Fitting a nanobody to a Marivirga DUF4377 protein

The surface this nanobody covered, on a DUF4377 domain-containing protein from Marivirga, was a patch of strands and adjoining loops that mixed greasy side chains with polar and charged ones. All structures and binding changes described here came from computer prediction, with nothing measured at the bench.

Target sequence, possibly a single domain: MKNKFFLFIAFALLLSCTEDEVYTDSELVAQKIQSVIDQENVTHVLIARLNSNNSWFTVDSSTDFEIDGIFIRINDNVPSSYNLDKLFEYEIRRNFDDTLIELVLYFSI

Starting nanobody: QVQLQESGGGLVQPGGSLRLSCAASGSISSILIAGWYRQAPGKQREPVAISLEGKPPKYAEPVKGRFTISRDNAQNKVYLQMNSLKPEDTAVYYCWLEAKNQLYGSWGQGTQVTVSS

Predicted starting complex, target first:
Amino acid sequence: MKNKFFLFIAFALLLSCTEDEVYTDSELVAQKIQSVIDQENVTHVLIARLNSNNSWFTVDSSTDFEIDGIFIRINDNVPSSYNLDKLFEYEIRRNFDDTLIELVLYFSI
Amino acid sequence: QVQLQESGGGLVQPGGSLRLSCAASGSISSILIAGWYRQAPGKQREPVAISLEGKPPKYAEPVKGRFTISRDNAQNKVYLQMNSLKPEDTAVYYCWLEAKNQLYGSWGQGTQVTVSS
């Protein structure tokens, strides 16, 4: 009588796909802006552009906004999207005891 | 420029009511934020009521349930209904607003409210 032994090769392909997240520069800016919105408890957003006289002017502002990919969307009557790849700088304005926290986004173009 | 003018202040007995109005004029678009602030003698100006477009109003704790902020966007007016007034409510009341076409908000000139017997 020949003894047989079984070699079980258990192929456990563990699905531990920790996909490395590689973000573009624009996506990193969008993530930063989302983080600022959350950490500062931003209540409203103001979109500013530079006019031909090198003065900032308000293009849009709202309490209804969201980050969508590399864009910030203003969800007013006519929705508008602004490409955060074009962001020049941002500013937080606080009123008194933090009841009003405005995120100003400056777009030079 | 946006100009603000408050009205409706005055002398009232404790437990009484007043309705403050704030009229906005000039080159004004839709109002994004409206607020009422007050300053008692020797104190810093403090928020009383804040109205953000599309959000429930916020009130300072001493005025919750007694004061109501509202607005008439068609007339560019902001209101503060003040009920059950107390001597502690004595102050100059200021309107503040930011319209969607403003880079900075505007302040009104203030209206005196005096609550005394």

Numbering runs sequentially along each chain, without an antibody scheme. Every mutation was in the nanobody, and each trial was built on and compared with the incumbent, the best design up to then.

The first trial combined Lys58→Arg in the CDR2 loop with Glu98→Lys in CDR3. Lys58 had no lasting contact, while Glu98 sat near the target's like-charged Glu102. The pair was predicted to boost binding and became the incumbent. Arg58 grazed target Thr99, and Lys98 formed a salt bridge with Glu102, despite lying near target Arg93. Relieving repulsion plausibly helped, though the mutations were not tested separately.

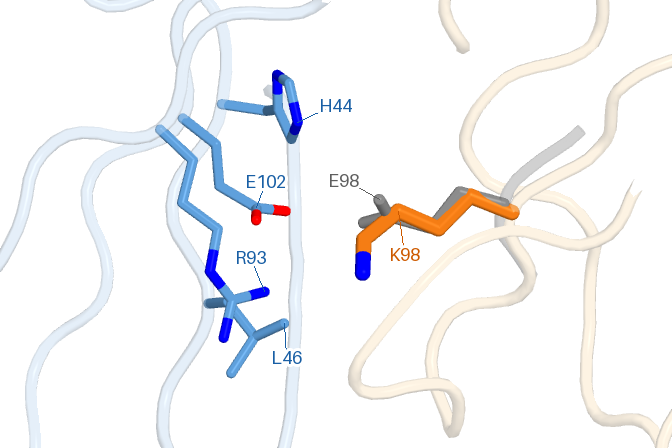
Glu98→Lys beside target Arg93 and Glu102, with the old side chain gray, the new one orange and target residues blue. Each close-up shows one of several predicted models, with close polar atoms joined by dashes; the description keeps to bonds found in a majority of the models.

Next came Ile50→Gly and Leu52→Gly in CDR2. Both original residues leaned on the target's Leu100, and Leu52 also met its Thr63. The predicted effect was strongly negative, and the nanobody could not be placed reliably. Glycine probably left Leu100 uncovered and loosened the loop.

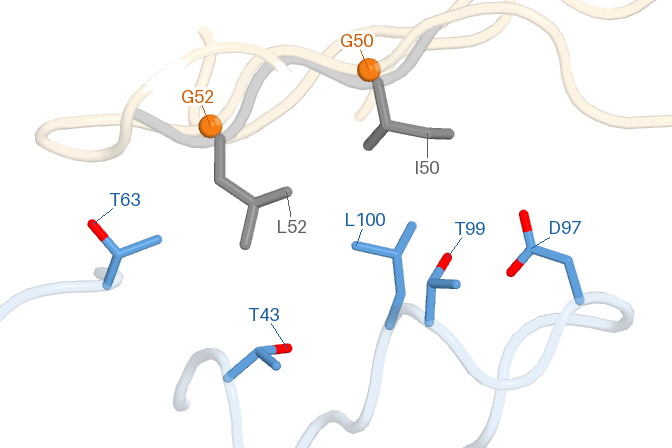
Ile50→Gly and Leu52→Gly, overlaid on the earlier pose, near target Thr63 and Leu100.

In CDR1, Leu32→Tyr was paired with Ile33→Lys. Leu32 rested against target His44, Ser61 and Ser62, and Ile33 against His44 and Leu100. This was expected to hurt badly, and no trustworthy pose emerged. A bulky ring, a charge in a greasy spot, or both could have been responsible.

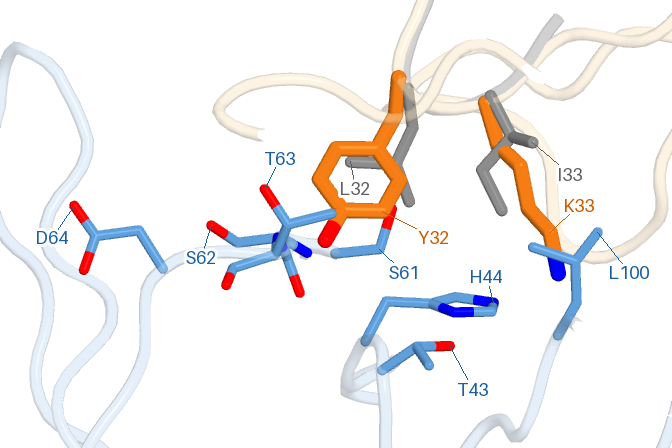
Leu32→Tyr and Ile33→Lys, overlaid on the earlier pose, near target His44, Ser61, Ser62 and Leu100.

Lys100→Ser changed a CDR3 residue that made a salt bridge with target Asp76 and a backbone hydrogen bond to target Ser61. It was predicted to be very damaging, leaving the binding position uncertain. Serine lacks both lysine's reach and its charge, suggesting that the link to Asp76 was an anchor.

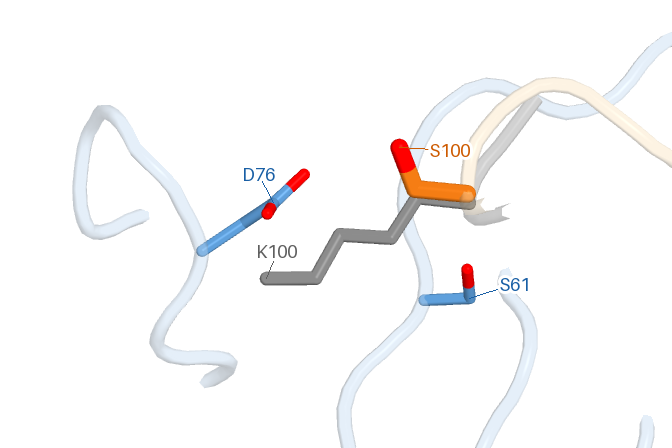
Lys100→Ser with target Ser61 and Asp76.

Further along CDR3 came Leu103→Met. The leucine touched the target's Leu46 and hydrogen-bonded through its backbone to Thr58 and Arg93. The modelled interface improved, making this the incumbent. Methionine kept those contacts and also lay against target Trp56, Phe57 and Arg93. Its longer, flexible side chain apparently filled the hydrophobic patch more completely.

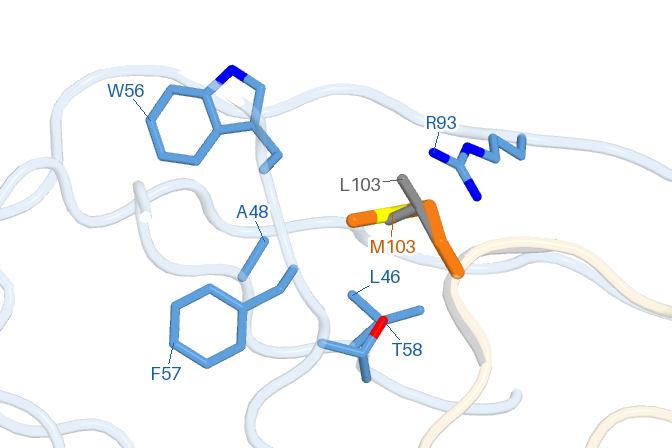
Leu103→Met among target Leu46, Trp56, Phe57 and Arg93.

Lys100→Tyr put an aromatic ring in place of the lysine paired with target Asp76. The mutation was predicted to diminish binding. Tyrosine kept the backbone bond to target Ser61 and pressed against it and His44, but the salt bridge vanished and the pose shifted. Extra packing seemed a poor substitute for the charge.

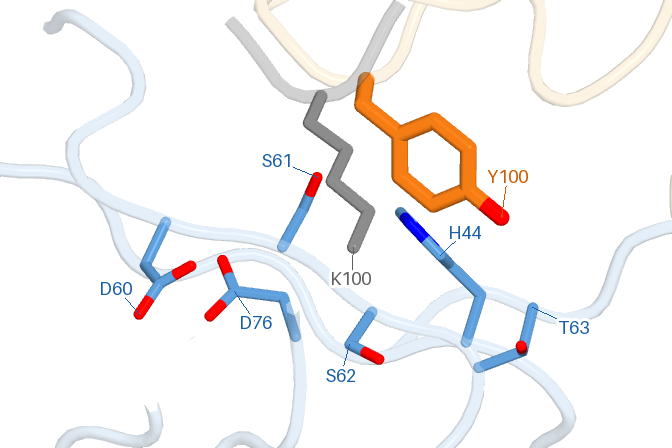
Lys100→Tyr near target His44, Ser61 and Asp76.

Lys98→Leu replaced the salt-bridge partner of target Glu102. It was predicted to be tolerated, with no clear gain, so the incumbent stayed. Leucine only brushed the target's His44, Leu46 and Glu102, while the nanobody's Met103 traded target Leu46 for Ala48. The bridge looked dispensable, so the first trial may have owed more to losing a negative charge than to gaining a positive one.

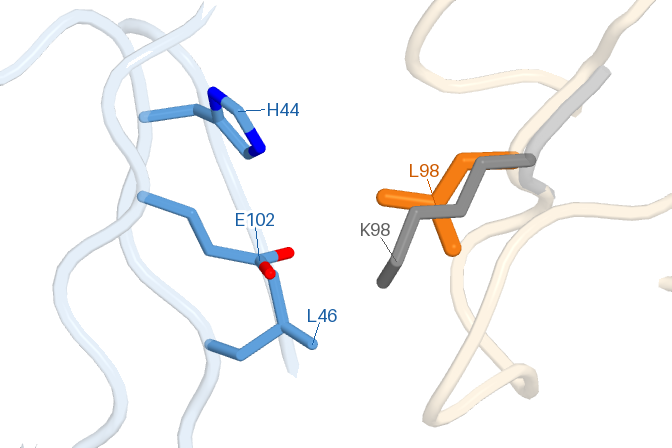
Lys98→Leu near target His44, Leu46 and Glu102.

Lys98→Tyr offered the same Glu102 an aromatic neighbour. Here the modelled interface deteriorated. Tyrosine hydrogen-bonded to Glu102 and lay against it and target His44, so the contacts did not explain why it fared worse than leucine.

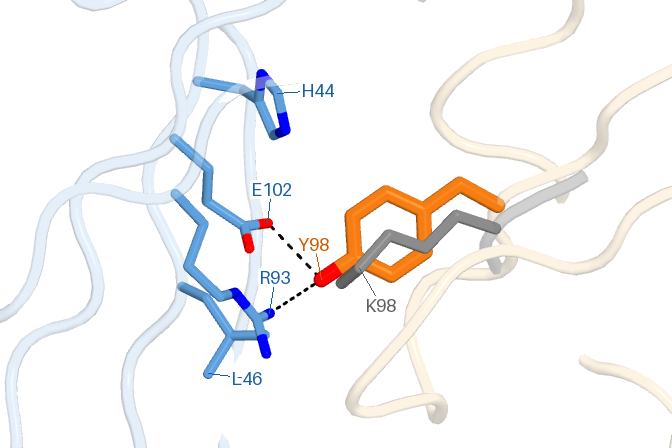
Lys98→Tyr near target His44 and Glu102.

Met103→Gln substituted a polar side chain of similar length for the one nestled against target Leu46, Trp56, Phe57 and Arg93. The predicted effect was negative. Only the backbone bond to Arg93 survived, probably because an amide, which prefers water or hydrogen-bond partners, suited this greasy patch poorly.

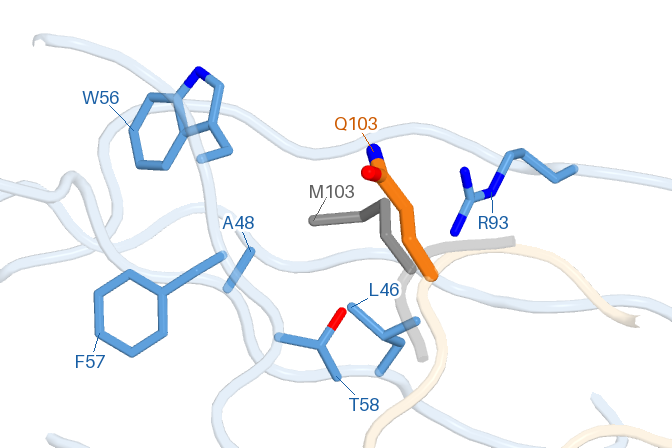
Met103→Gln among target Leu46, Trp56, Phe57 and Arg93.

Arg58→Lys and Met103→Leu together restored starting residues. Arg58 had been skimming target Thr99, and Met103 covering the patch around target Trp56. The combination was expected to hurt. Lys58 settled against Thr99, but Leu103 kept only its Leu46 contact and backbone bonds. That agreed with methionine's earlier advantage, leaving the role of position 58 unresolved.

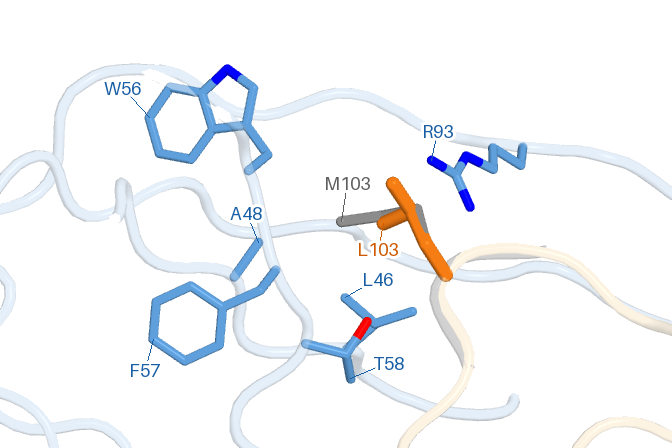
Met103→Leu among target Leu46, Trp56, Phe57 and Arg93.

The next trial joined Leu32→Ile with Ala99→Leu in CDR3. Leu32 contacted target His44, Ser61 and Ser62, while Ala99 just reached Ser61. Predicted binding hardly changed, and neither was kept. Ile32 retained only Ser61 and Leu99 added little, but the nanobody's Lys100 gained a salt bridge to target Asp60. Losses and gains may have cancelled.

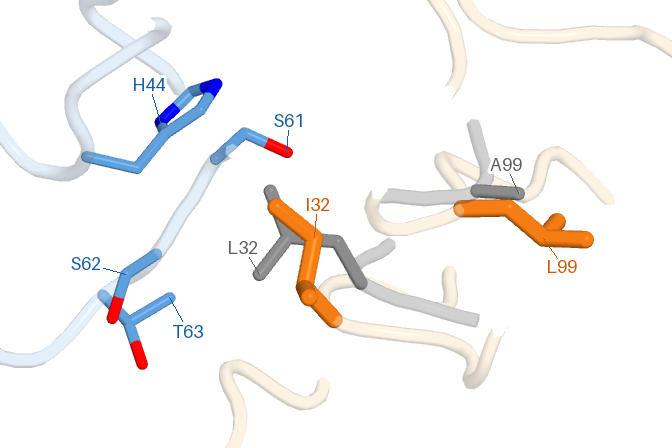
Leu32→Ile and Ala99→Leu near target His44, Ser61 and Ser62.

Leu32→Ser was then tried with Glu53→Leu in CDR2. Leu32 had the same neighbours, and Glu53's backbone bonded to target Thr63. The modelled interface deteriorated sharply. Leu53 preserved that bond, whereas Ser32 made only glancing contacts, and Lys100 again reached target Asp60. Lost hydrophobic bulk at position 32 was a plausible cause, though Leu53 could have contributed.

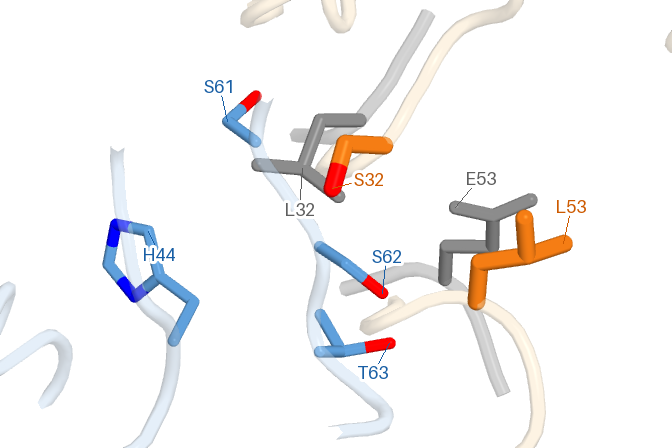
Leu32→Ser and Glu53→Leu near target His44, Ser61, Ser62 and Thr63.

Lys98→Gln set a neutral amide where lysine bridged to target Glu102. This was predicted to diminish binding. Like tyrosine, glutamine hydrogen-bonded to Glu102. Perhaps neutral polar groups did not repay the cost of shedding water here, a cost that leucine largely avoids.

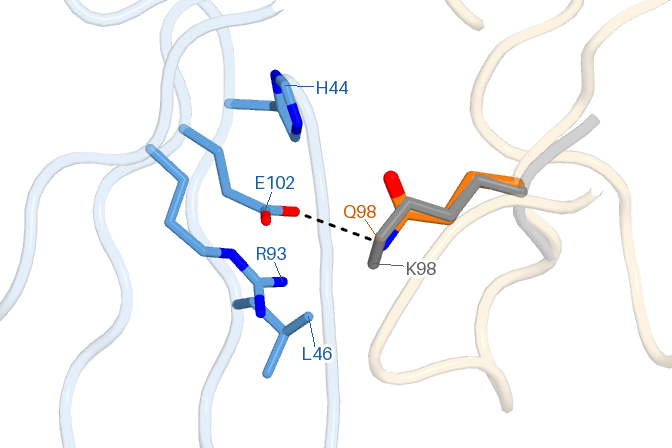
Lys98→Gln near target Glu102.

Asn101→Leu altered a CDR3 residue in only faint contact with target Thr58. It was predicted to be advantageous and became the incumbent. Leucine lightly touched target Thr58, Val59 and Asp60. The nanobody's Lys55 met target Thr63, and its Lys100 added the Asp60 bridge and a hydrogen bond to Ser61's backbone. The benefit may have come indirectly through loop shape, although that bridge had appeared before without an overall gain.

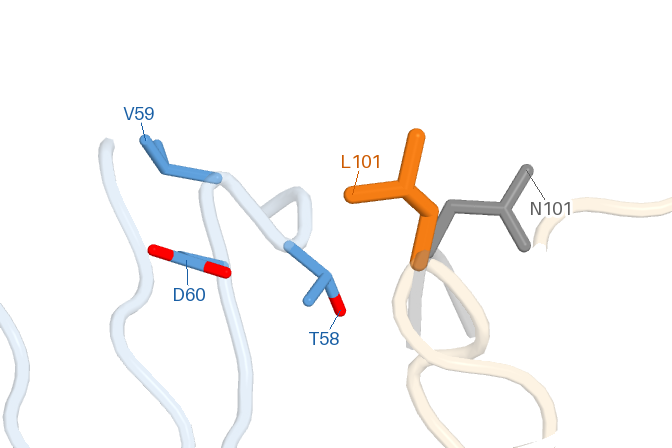
Asn101→Leu beside target Thr58, Val59 and Asp60.

Tyr104→Phe removed the hydroxyl from a CDR3 ring lying against target Arg93. The predicted effect was neutral, and tyrosine stayed. Phenylalanine held the same contact, though Lys55 left target Thr63. The hydroxyl appeared to contribute little.

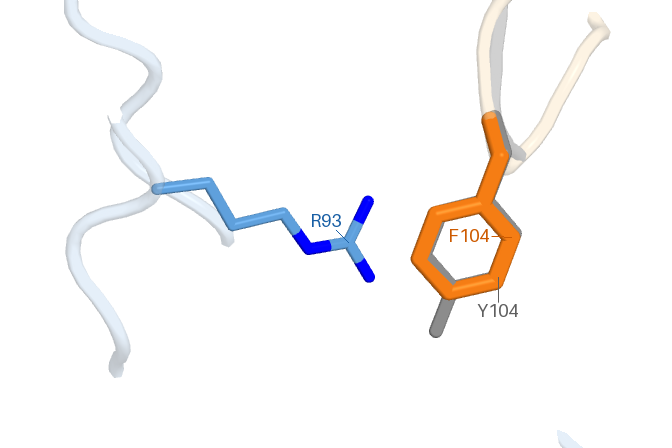
Tyr104→Phe against target Arg93.

Trp96→Tyr and Lys100→Leu were made together in CDR3. Trp96 touched the target's Leu100, and the nanobody's Lys100 bridged target Asp60 and Asp76. The pair was predicted to be severely damaging. Tyr96 had no steady contact, the new leucine held target Ser61 but neither aspartate, and the pose moved. Losing the charge fitted earlier results, but the smaller ring may have shared the blame.

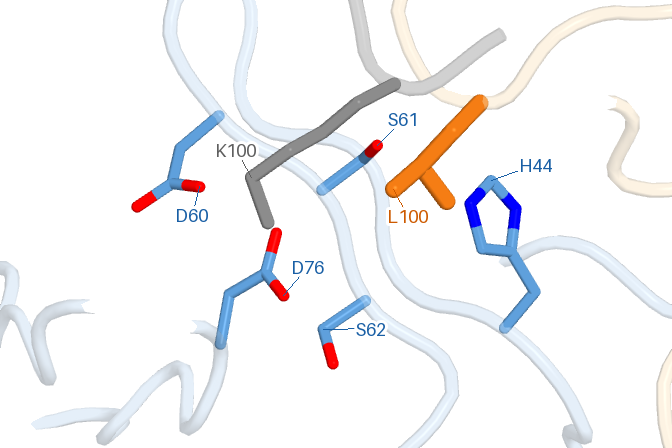
Lys100→Leu near target Asp60, Ser61 and Asp76.

Leu52→Asn changed the CDR2 residue seated against target Thr43, Thr63 and Leu100. It was expected to hurt considerably. Asparagine only grazed Thr63 and Leu100, suggesting that similar size was not enough without a nonpolar surface.

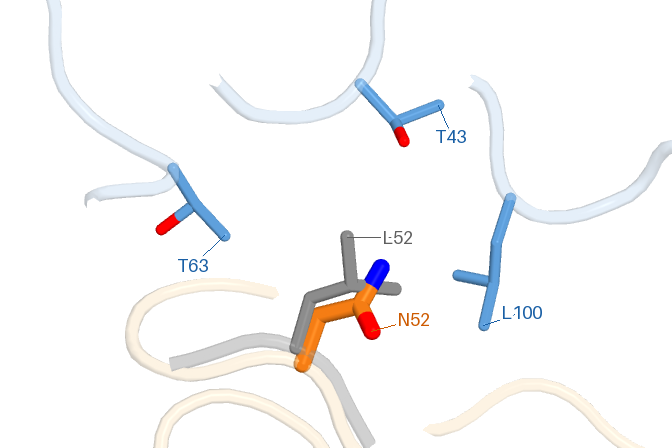
Leu52→Asn among target Thr43, Thr63 and Leu100.

Leu52→Ile was combined with Lys98→Leu, changing that same seated leucine and the partner of target Glu102. The predicted effect was heavily negative. Ile52 kept target Thr63 and Leu100 but lost Thr43, while Leu98 again made only light contacts. Since Leu98 alone had been tolerated in an earlier incumbent, suspicion fell on isoleucine, which branches closer to the backbone, though the mutations may have interacted.

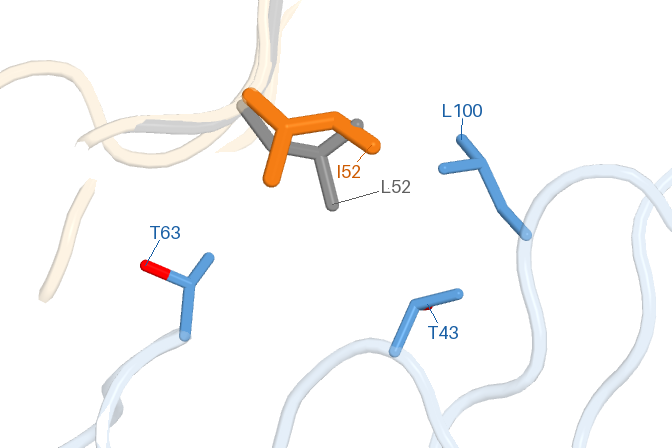
Leu52→Ile among target Thr43, Thr63 and Leu100.

The best design overall carried Lys58→Arg, Glu98→Lys, Asn101→Leu and Leu103→Met. It was predicted to bind far better than the start, with moderate confidence in the modelled interface.

Final nanobody: QVQLQESGGGLVQPGGSLRLSCAASGSISSILIAGWYRQAPGKQREPVAISLEGKPPRYAEPVKGRFTISRDNAQNKVYLQMNSLKPEDTAVYYCWLKAKLQMYGSWGQGTQVTVSS

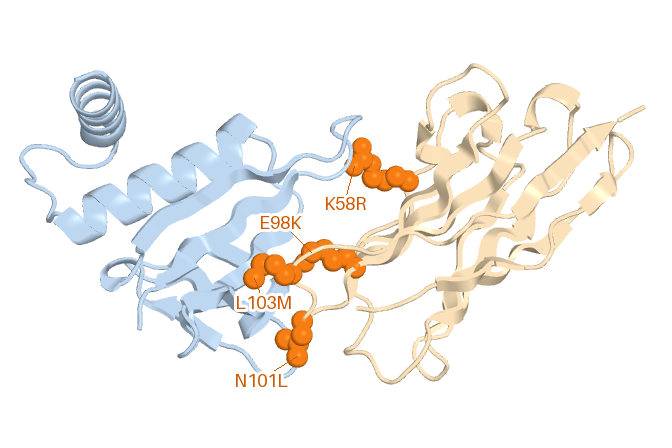
The final complex, with the target pale blue, the nanobody pale orange and the side chains changed from the start as orange spheres.

For this target, the predictions favored a lysine at nanobody position 100 reaching Asp60 and Asp76, and a methionine at 103 spread over Leu46, Trp56 and Phe57. They also favored hydrophobic cover for the target's Leu100 and His44, supplied by the nanobody's Leu32, Ile33, Leu52 and Trp96, of which only Leu52 was changed alone. Position 98, facing target Glu102, did best with lysine or leucine, 101 preferred leucine to asparagine, and 104 accepted either ring tried against target Arg93. Framework residues Tyr37 and Trp107 contacted target Phe96 but went untested.

The predictions argued against neutralizing position 100, putting polar side chains at 52 or 103, and placing tyrosine, glutamine or probably an acid at 98. Stripping bulk from 32, 50 and 52 also looked risky, although that evidence came from paired mutations.